# Nanobody edits against a Solanum lycopersicum TF-B3 domain-containing protein

The target was a TF-B3 domain-containing protein from Solanum lycopersicum.

Target sequence: GRRKAITCKVRNVHDKYGADIFRSGRATQPKNPYFVAKMRAKMRNQLYVPIDVVRDYKLELPPTMIIRDSVGREFETKVNKWSNGTTWLVGGWRNLCRWNLVEKDDRCICEFVRGKCGRVLYLQIQVLYEGSNSHRNNK

Starting nanobody, numbered sequentially like the target: QVQLAESGGGLVQPGGSLRLSCSASGGTDDLVAMGWYRQAPGKQRELVASIHLDSGGYTNYADSVKGRFTISRDNVEKRVYLEMNNLKPEDTAVYYCNAVDEEEQYWGQGTQVTVSS

This is the structural model for those sequences.
């Protein structure tokens, strides 16, 4: 078969939160580089960006990066690289979560939208609500 | 809660070698990186080496240790090692294991490495 073309960019660690979403049809798997984050009880104002996504897709992340929610609201984040090589988006991430009523165990599909030169223009965020809050279950 | 246990420190002569080990326990499935930092008296804690756990094992090294120190991980990804060769007096410090998950950092208690004649 054509094994190379189907799964050339996905790795088990960062896609472990997304496989059931895409398989069940709850969302369409992005064609751009992406990762799926799962929201934790200790959510802070930072979002981890998996290193395989950055390196395998050769992403060039600017020092500040726009994140955009599903209705087009834009939030500015700072791209922090720690000395240990991990990459984090800080600042506007907390605001995006507040505006979208993100709760523990919700998942976020995070898609890197790039321009013609391969430079990341913004990170598109789609929230998938997992909580039992009736306000959220009817979306 | 991730807990880290370090071992392998000690006293060694210049030019000697040591191997540090750190094992992680508790919620370790979400760890994305582990590594070693060091702190000499009166100085700030600095990175020595790190290795990613959620990938093909990408590493980072402080310039001062490149070519002399090697970080590696256990195949089950619950333990990391720091092989320290050609040790110099300026490598004397408390070495701390560090682990990072998708939310926060964790630190070991530290192990003393002393390089002295």

All structures and binding changes were computed rather than measured, and reflect how a structure prediction model rated each mutant's interface.

## E104Y

E104Y, in CDR3, came out behind the starting design in the prediction. The glutamate had formed a salt bridge with target K42, whereas the uncharged tyrosine found no stable partner. Elsewhere, binder S55 gained a hydrogen bond to target D52, and binder D30 lost one to target Y17. Losing the charge pair was the likely cost, and the starting design remained the baseline.

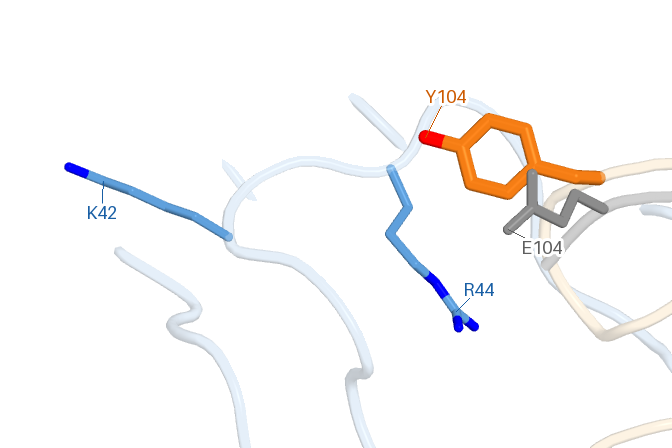
E104Y with target K42 and R44, showing the old side chain in gray, the new one in orange and target residues in blue. These views use one predicted model apiece and draw its polar contacts as dashes; the discussion ignores those that don't recur across predictions.

## E103D

Shortening the neighbouring CDR3 acid with E103D left predicted affinity essentially unchanged. E103 had rested against target R40 and K42. The aspartate lay against target R40 and R44, formed a salt bridge with R40 and kept the hydrogen bond from its backbone to target Q46. Binder D101 also paired with R40, while binder E102 stopped doing so. The acids appeared to trade roles without net benefit, and the edit was not kept.

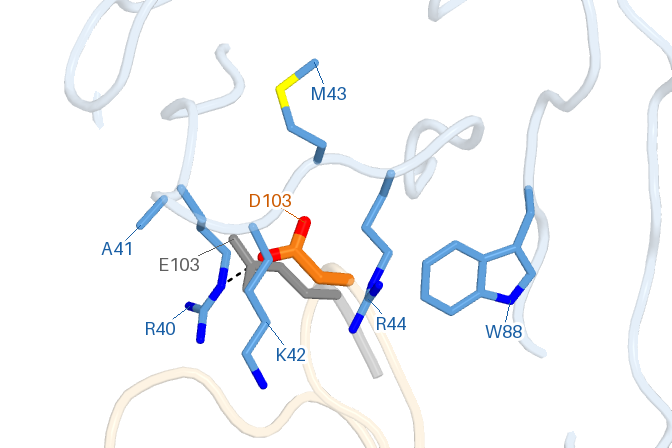
E103D with target R40, A41, K42, M43, R44 and W88.

## D101P

Predicted affinity decreased with the CDR3 edit D101P, which was dropped. Both residues only grazed target W88, but the adjacent binder E102 lost its salt bridge with target R40. Proline restricts the backbone and removes an amide hydrogen, so it may have acted through the shape of the loop.

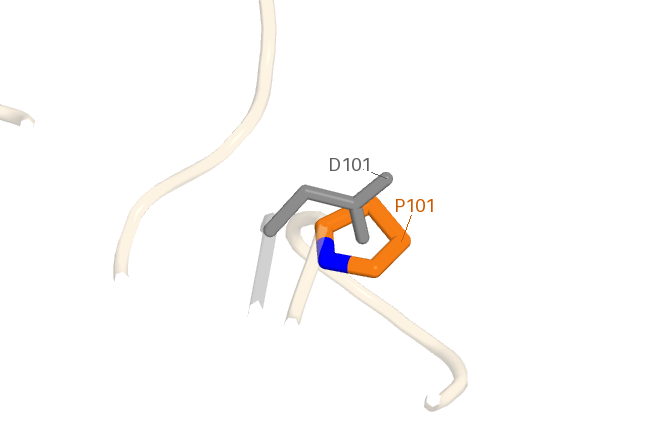
D101P, with no target residue near enough to be drawn.

## Y58E

The CDR2 mutant Y58E came out about level with the baseline in the prediction. The tyrosine had lain against I51 and R55 on a target helix. Glutamate kept the I51 contact and formed a salt bridge with R55, which plausibly made up for the missing ring. Y58 was retained.

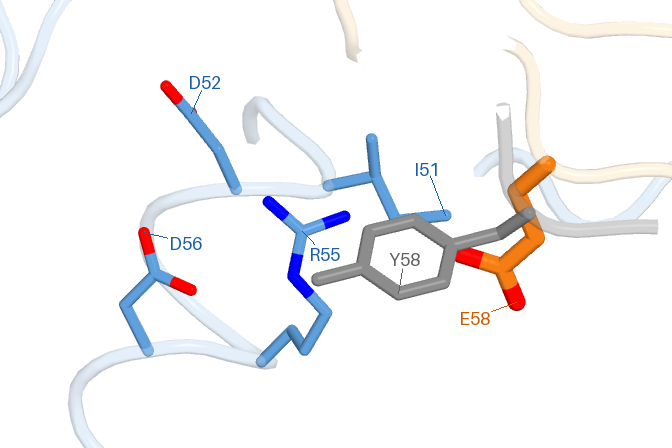
Y58E with target I51, D52, R55 and D56.

## S50E

S50E, also in CDR2, fell far behind in the prediction and was discarded. The small serine had fitted against target N84 and hydrogen-bonded to its backbone. The mutant could not be placed reliably on the target, so its contacts were unknown. A longer, charged side chain may have had too little room beside this target loop.

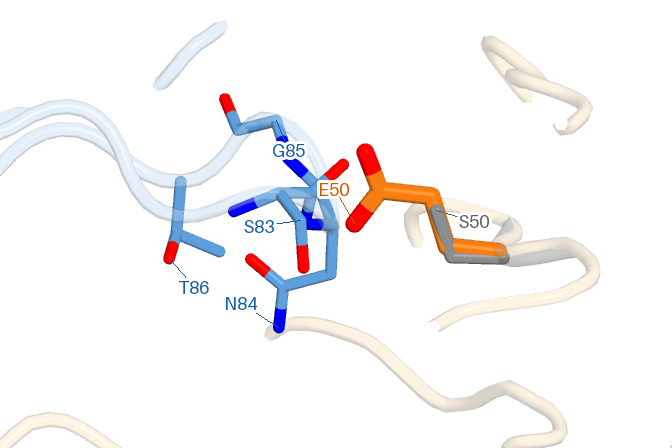
S50E laid onto the baseline pose, with target S83, N84, G85 and T86.

## V32I

With V32I in CDR1, predicted affinity increased. Valine had touched only Y48 on the target, while isoleucine, one carbon larger, reached both Y48 and W88. Binder E103 also gained a hydrogen bond to the backbone of target A41. Fuller nonpolar contact with the two aromatic residues probably explained the gain, and this mutant became the baseline.

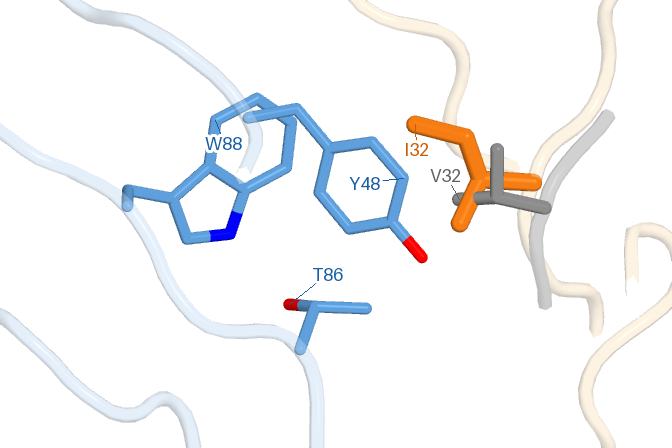
V32I with target Y48, T86 and W88.

## I32K

I32K, at the same position, caused a large decrease in predicted affinity. Lysine still met target Y48, but it lost W88 and brought a positive charge close to target K16. Binder Y37 gained a hydrogen bond to target S83, yet binder N60 and V100 no longer packed against target N84 and W88, respectively, and binder E103 lost its bond to target A41. Repulsion and poorer packing seemed to unsettle the wider interface, so I32 stayed.

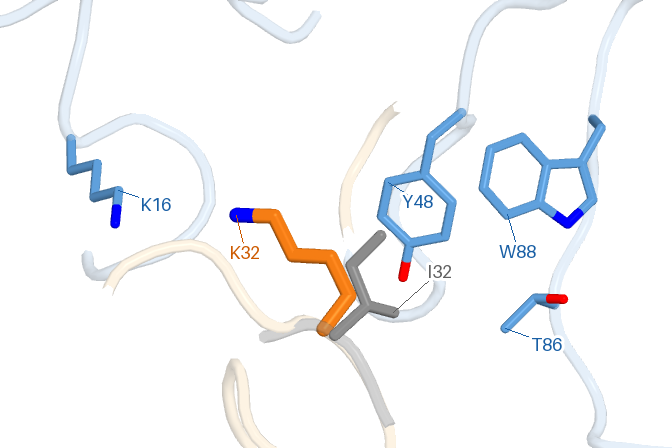
I32K with target K16, Y48, T86 and W88.

## S50G

Removing the CDR2 serine side chain with S50G made little difference to predicted affinity. Glycine made no lasting target contact, so the serine's hydrogen bond to the target N84 backbone disappeared. The bonds from binder N60 to that backbone and from binder D30 to target Y17 were lost too. Taken with S50E, this suggested that small size mattered more here than the hydroxyl. The baseline kept S50.

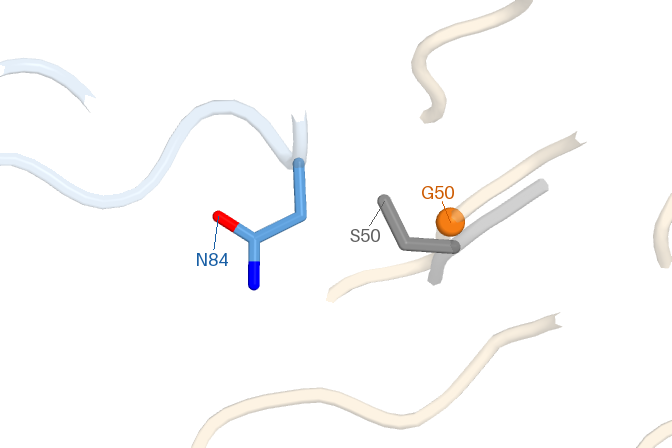
S50G with target N84.

## E103R

The CDR3 charge reversal E103R came out behind in the prediction and was not adopted. In the baseline, E103 lay against target R40 and A41 and hydrogen-bonded to the A41 backbone, whereas arginine only brushed A41. Binder E102 picked up contacts with target Q46 and W88, but binder D30 and D54 lost their hydrogen bonds to target Y17 and Y48. A positive side chain probably suited this already basic target loop poorly.

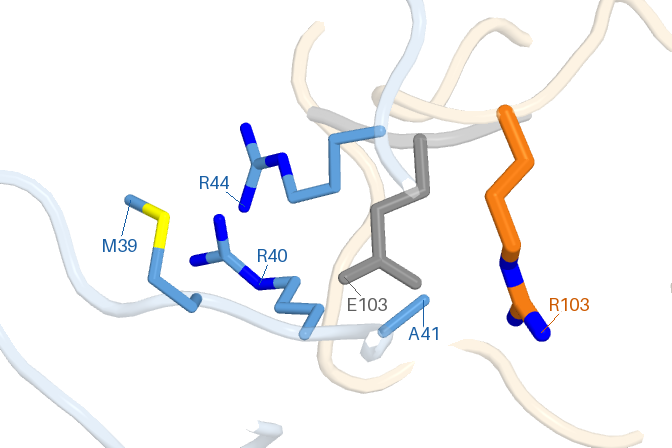
E103R with target M39, R40, A41 and R44.

## D29N

Predicted affinity held about steady with D29N in CDR1. Aspartate and asparagine each made only marginal contact with target K16, so the charge at this peripheral position appeared to contribute little. The edit was not carried forward.

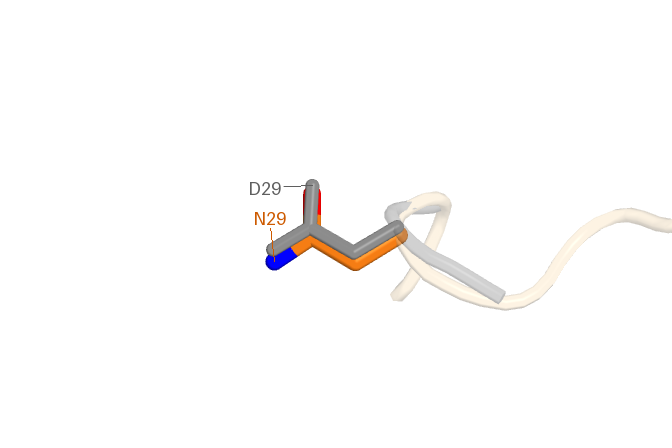
D29N, with no target residue close enough to appear.

## H52F

H52F, in CDR2, came out ahead in the prediction and joined V32I in the baseline. Histidine had sat against target I51 and G85, and phenylalanine kept both contacts while adding T86. The larger, less polar ring probably fitted this patch better. The gain came even though binder D30 lost its hydrogen bond to target Y17 and binder D54 ceased to pack against target Y48.

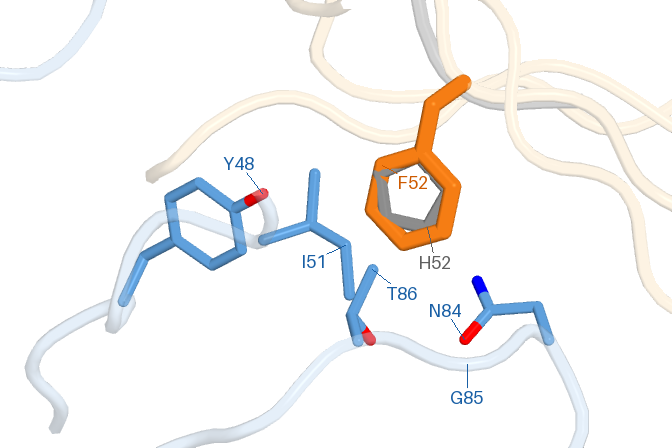
H52F with target Y48, I51, N84, G85 and T86.

## Y58R

Y58R decreased predicted affinity, and the CDR2 tyrosine was retained. Arginine formed a salt bridge with target D52, but it gave up the tyrosine's contact with target I51 and lay against the similarly charged target R55. Glutamate had been tolerated here while keeping I51 and complementing R55, so lost packing, repulsion or both probably outweighed the new bridge.

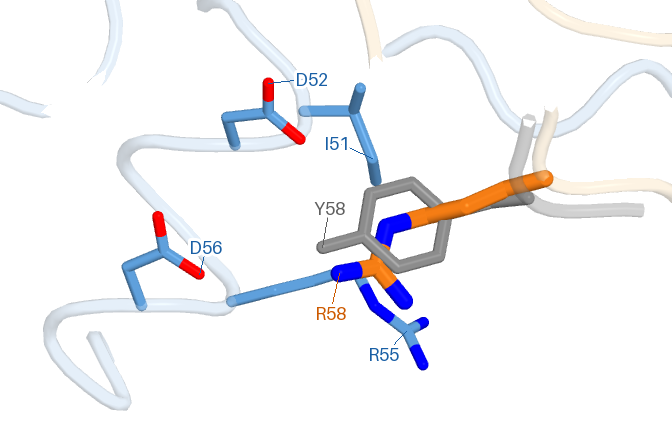
Y58R with target I51, D52, R55 and D56.

## E102S

The CDR3 mutant E102S finished roughly even with the baseline in the prediction and was set aside. Glutamate had paired with target R40 and rested against target M43 and Y48, while serine only skimmed target R40, Q46 and W88. Binder D101 took over the salt bridge with R40, and binder D30 regained its bond to target Y17, which may have offset the losses.

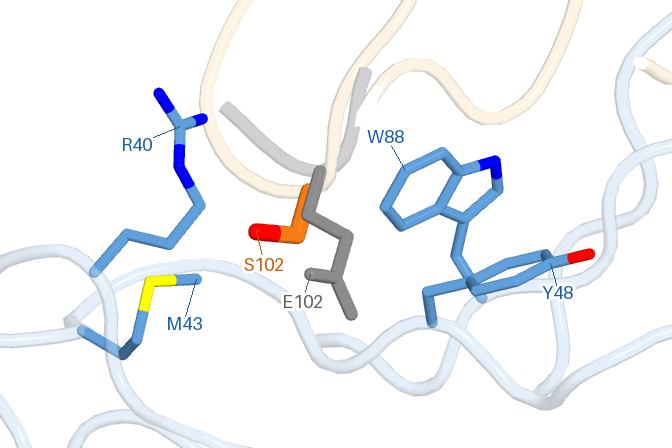
E102S with target R40, M43, Y48 and W88.

## D101T+E102V+E104D

Predicted affinity increased with the combined CDR3 edits D101T+E102V+E104D, and all three entered the baseline. T101, like the aspartate, hardly touched target W88. V102 kept the contact with target M43 but gave up target Y48 and the salt bridge with target R40. D104 preserved the bridge to target K42. Elsewhere, binder D30 recovered its hydrogen bond to target Y17, and binder D54 its packing against Y48. Valine may have been a good nonpolar partner for methionine, but no mutant isolated any of these edits, so the gain belonged to the set.

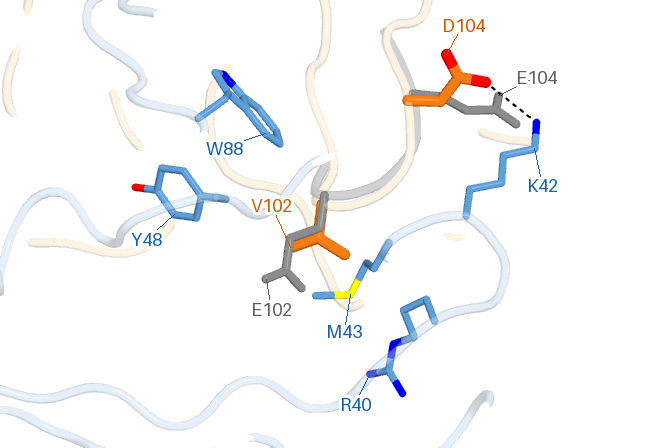
E102V and E104D with target R40, K42, M43, Y48 and W88.

## F52Y+T101D+V102E

F52Y+T101D+V102E, which added a hydroxyl in CDR2 and restored two CDR3 acids, came out behind in the prediction. Y52 lay against target I51 and T86 and hydrogen-bonded to the target G85 backbone. D101 remained at the fringe of target W88, and E102 contacted target Y48 in place of M43. Binder D30 and Y37 gained polar contacts with target K16 and S83, respectively, while binder E103 lost a hydrogen bond to the target K42 backbone. The effect of the hydroxyl could not be separated from that of the reversions, and none of the edits was kept.

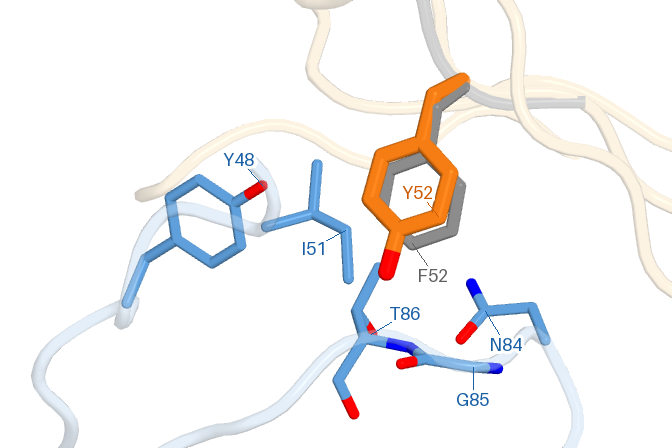
F52Y with target Y48, I51, N84, G85 and T86.

## F52K

Predicted affinity decreased with F52K, so phenylalanine stayed in CDR2. Lysine touched the same target residues, I51, G85 and T86, and added a hydrogen bond to the target N84 backbone. The binder's framework residue N60 shifted its own bond from that backbone to that of target S83. These contacts did not clearly explain the decrease, although partly burying a charge may have been costly.

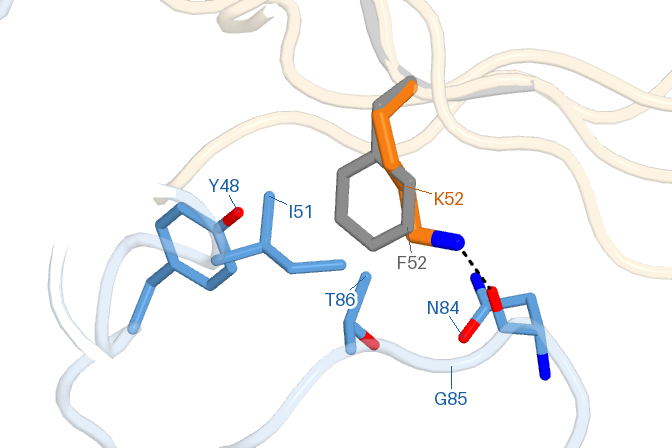
F52K with target Y48, I51, N84, G85 and T86.

## V32I+H52F+D101T+E102V+E104D

The best design overall carried V32I+H52F+D101T+E102V+E104D. It came out far ahead of the starting nanobody in the prediction, with a confidently modelled interface.

Final sequence: QVQLAESGGGLVQPGGSLRLSCSASGGTDDLIAMGWYRQAPGKQRELVASIFLDSGGYTNYADSVKGRFTISRDNVEKRVYLEMNNLKPEDTAVYYCNAVTVEDQYWGQGTQVTVSS

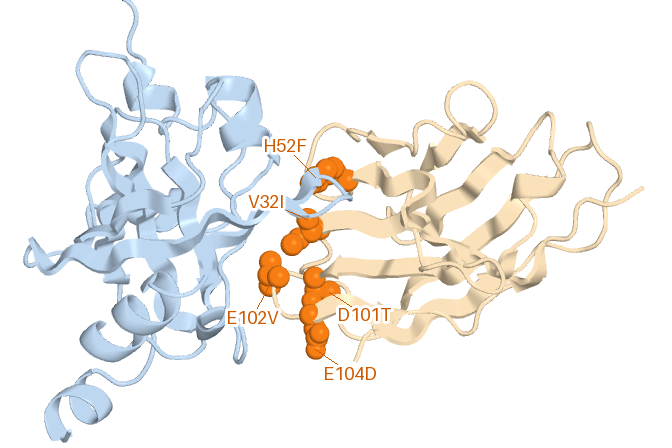
The whole final complex, with the target in pale blue, the binder in pale orange and side chains that differ from the start as orange spheres.

The predictions favored nonpolar side chains at two binder positions: isoleucine at 32, against target Y48 and W88, and phenylalanine at 52, against target I51, G85 and T86. Position 50 accepted a small residue, serine or glycine, beside target N84. Position 58 accepted tyrosine or glutamate, both of which reached target I51 and R55. Several unedited binder residues also carried the modelled interface, though their preferences went untested: D30 at target Y17 and R40, D54 at Y48, L47 and N60 along the target's S83–N84 loop, and V100 and Q105 at target W82.

Facing the target's basic R40–K42 loop, the predictions favored acids at binder positions 103 and 104, with either glutamate or aspartate tolerated. Positions 101 and 102 did not need to be acidic, and threonine and valine there were favored in combination with D104.

The changes most strongly disfavored in the predictions were glutamate at binder position 50 and lysine at 32. Others to avoid were a positive charge at 52, 58 or 103, proline at 101 and tyrosine in place of the acid at 104. An added salt bridge or hydrogen bond did not reliably increase predicted affinity, whereas both single edits that did increase it extended nonpolar contact.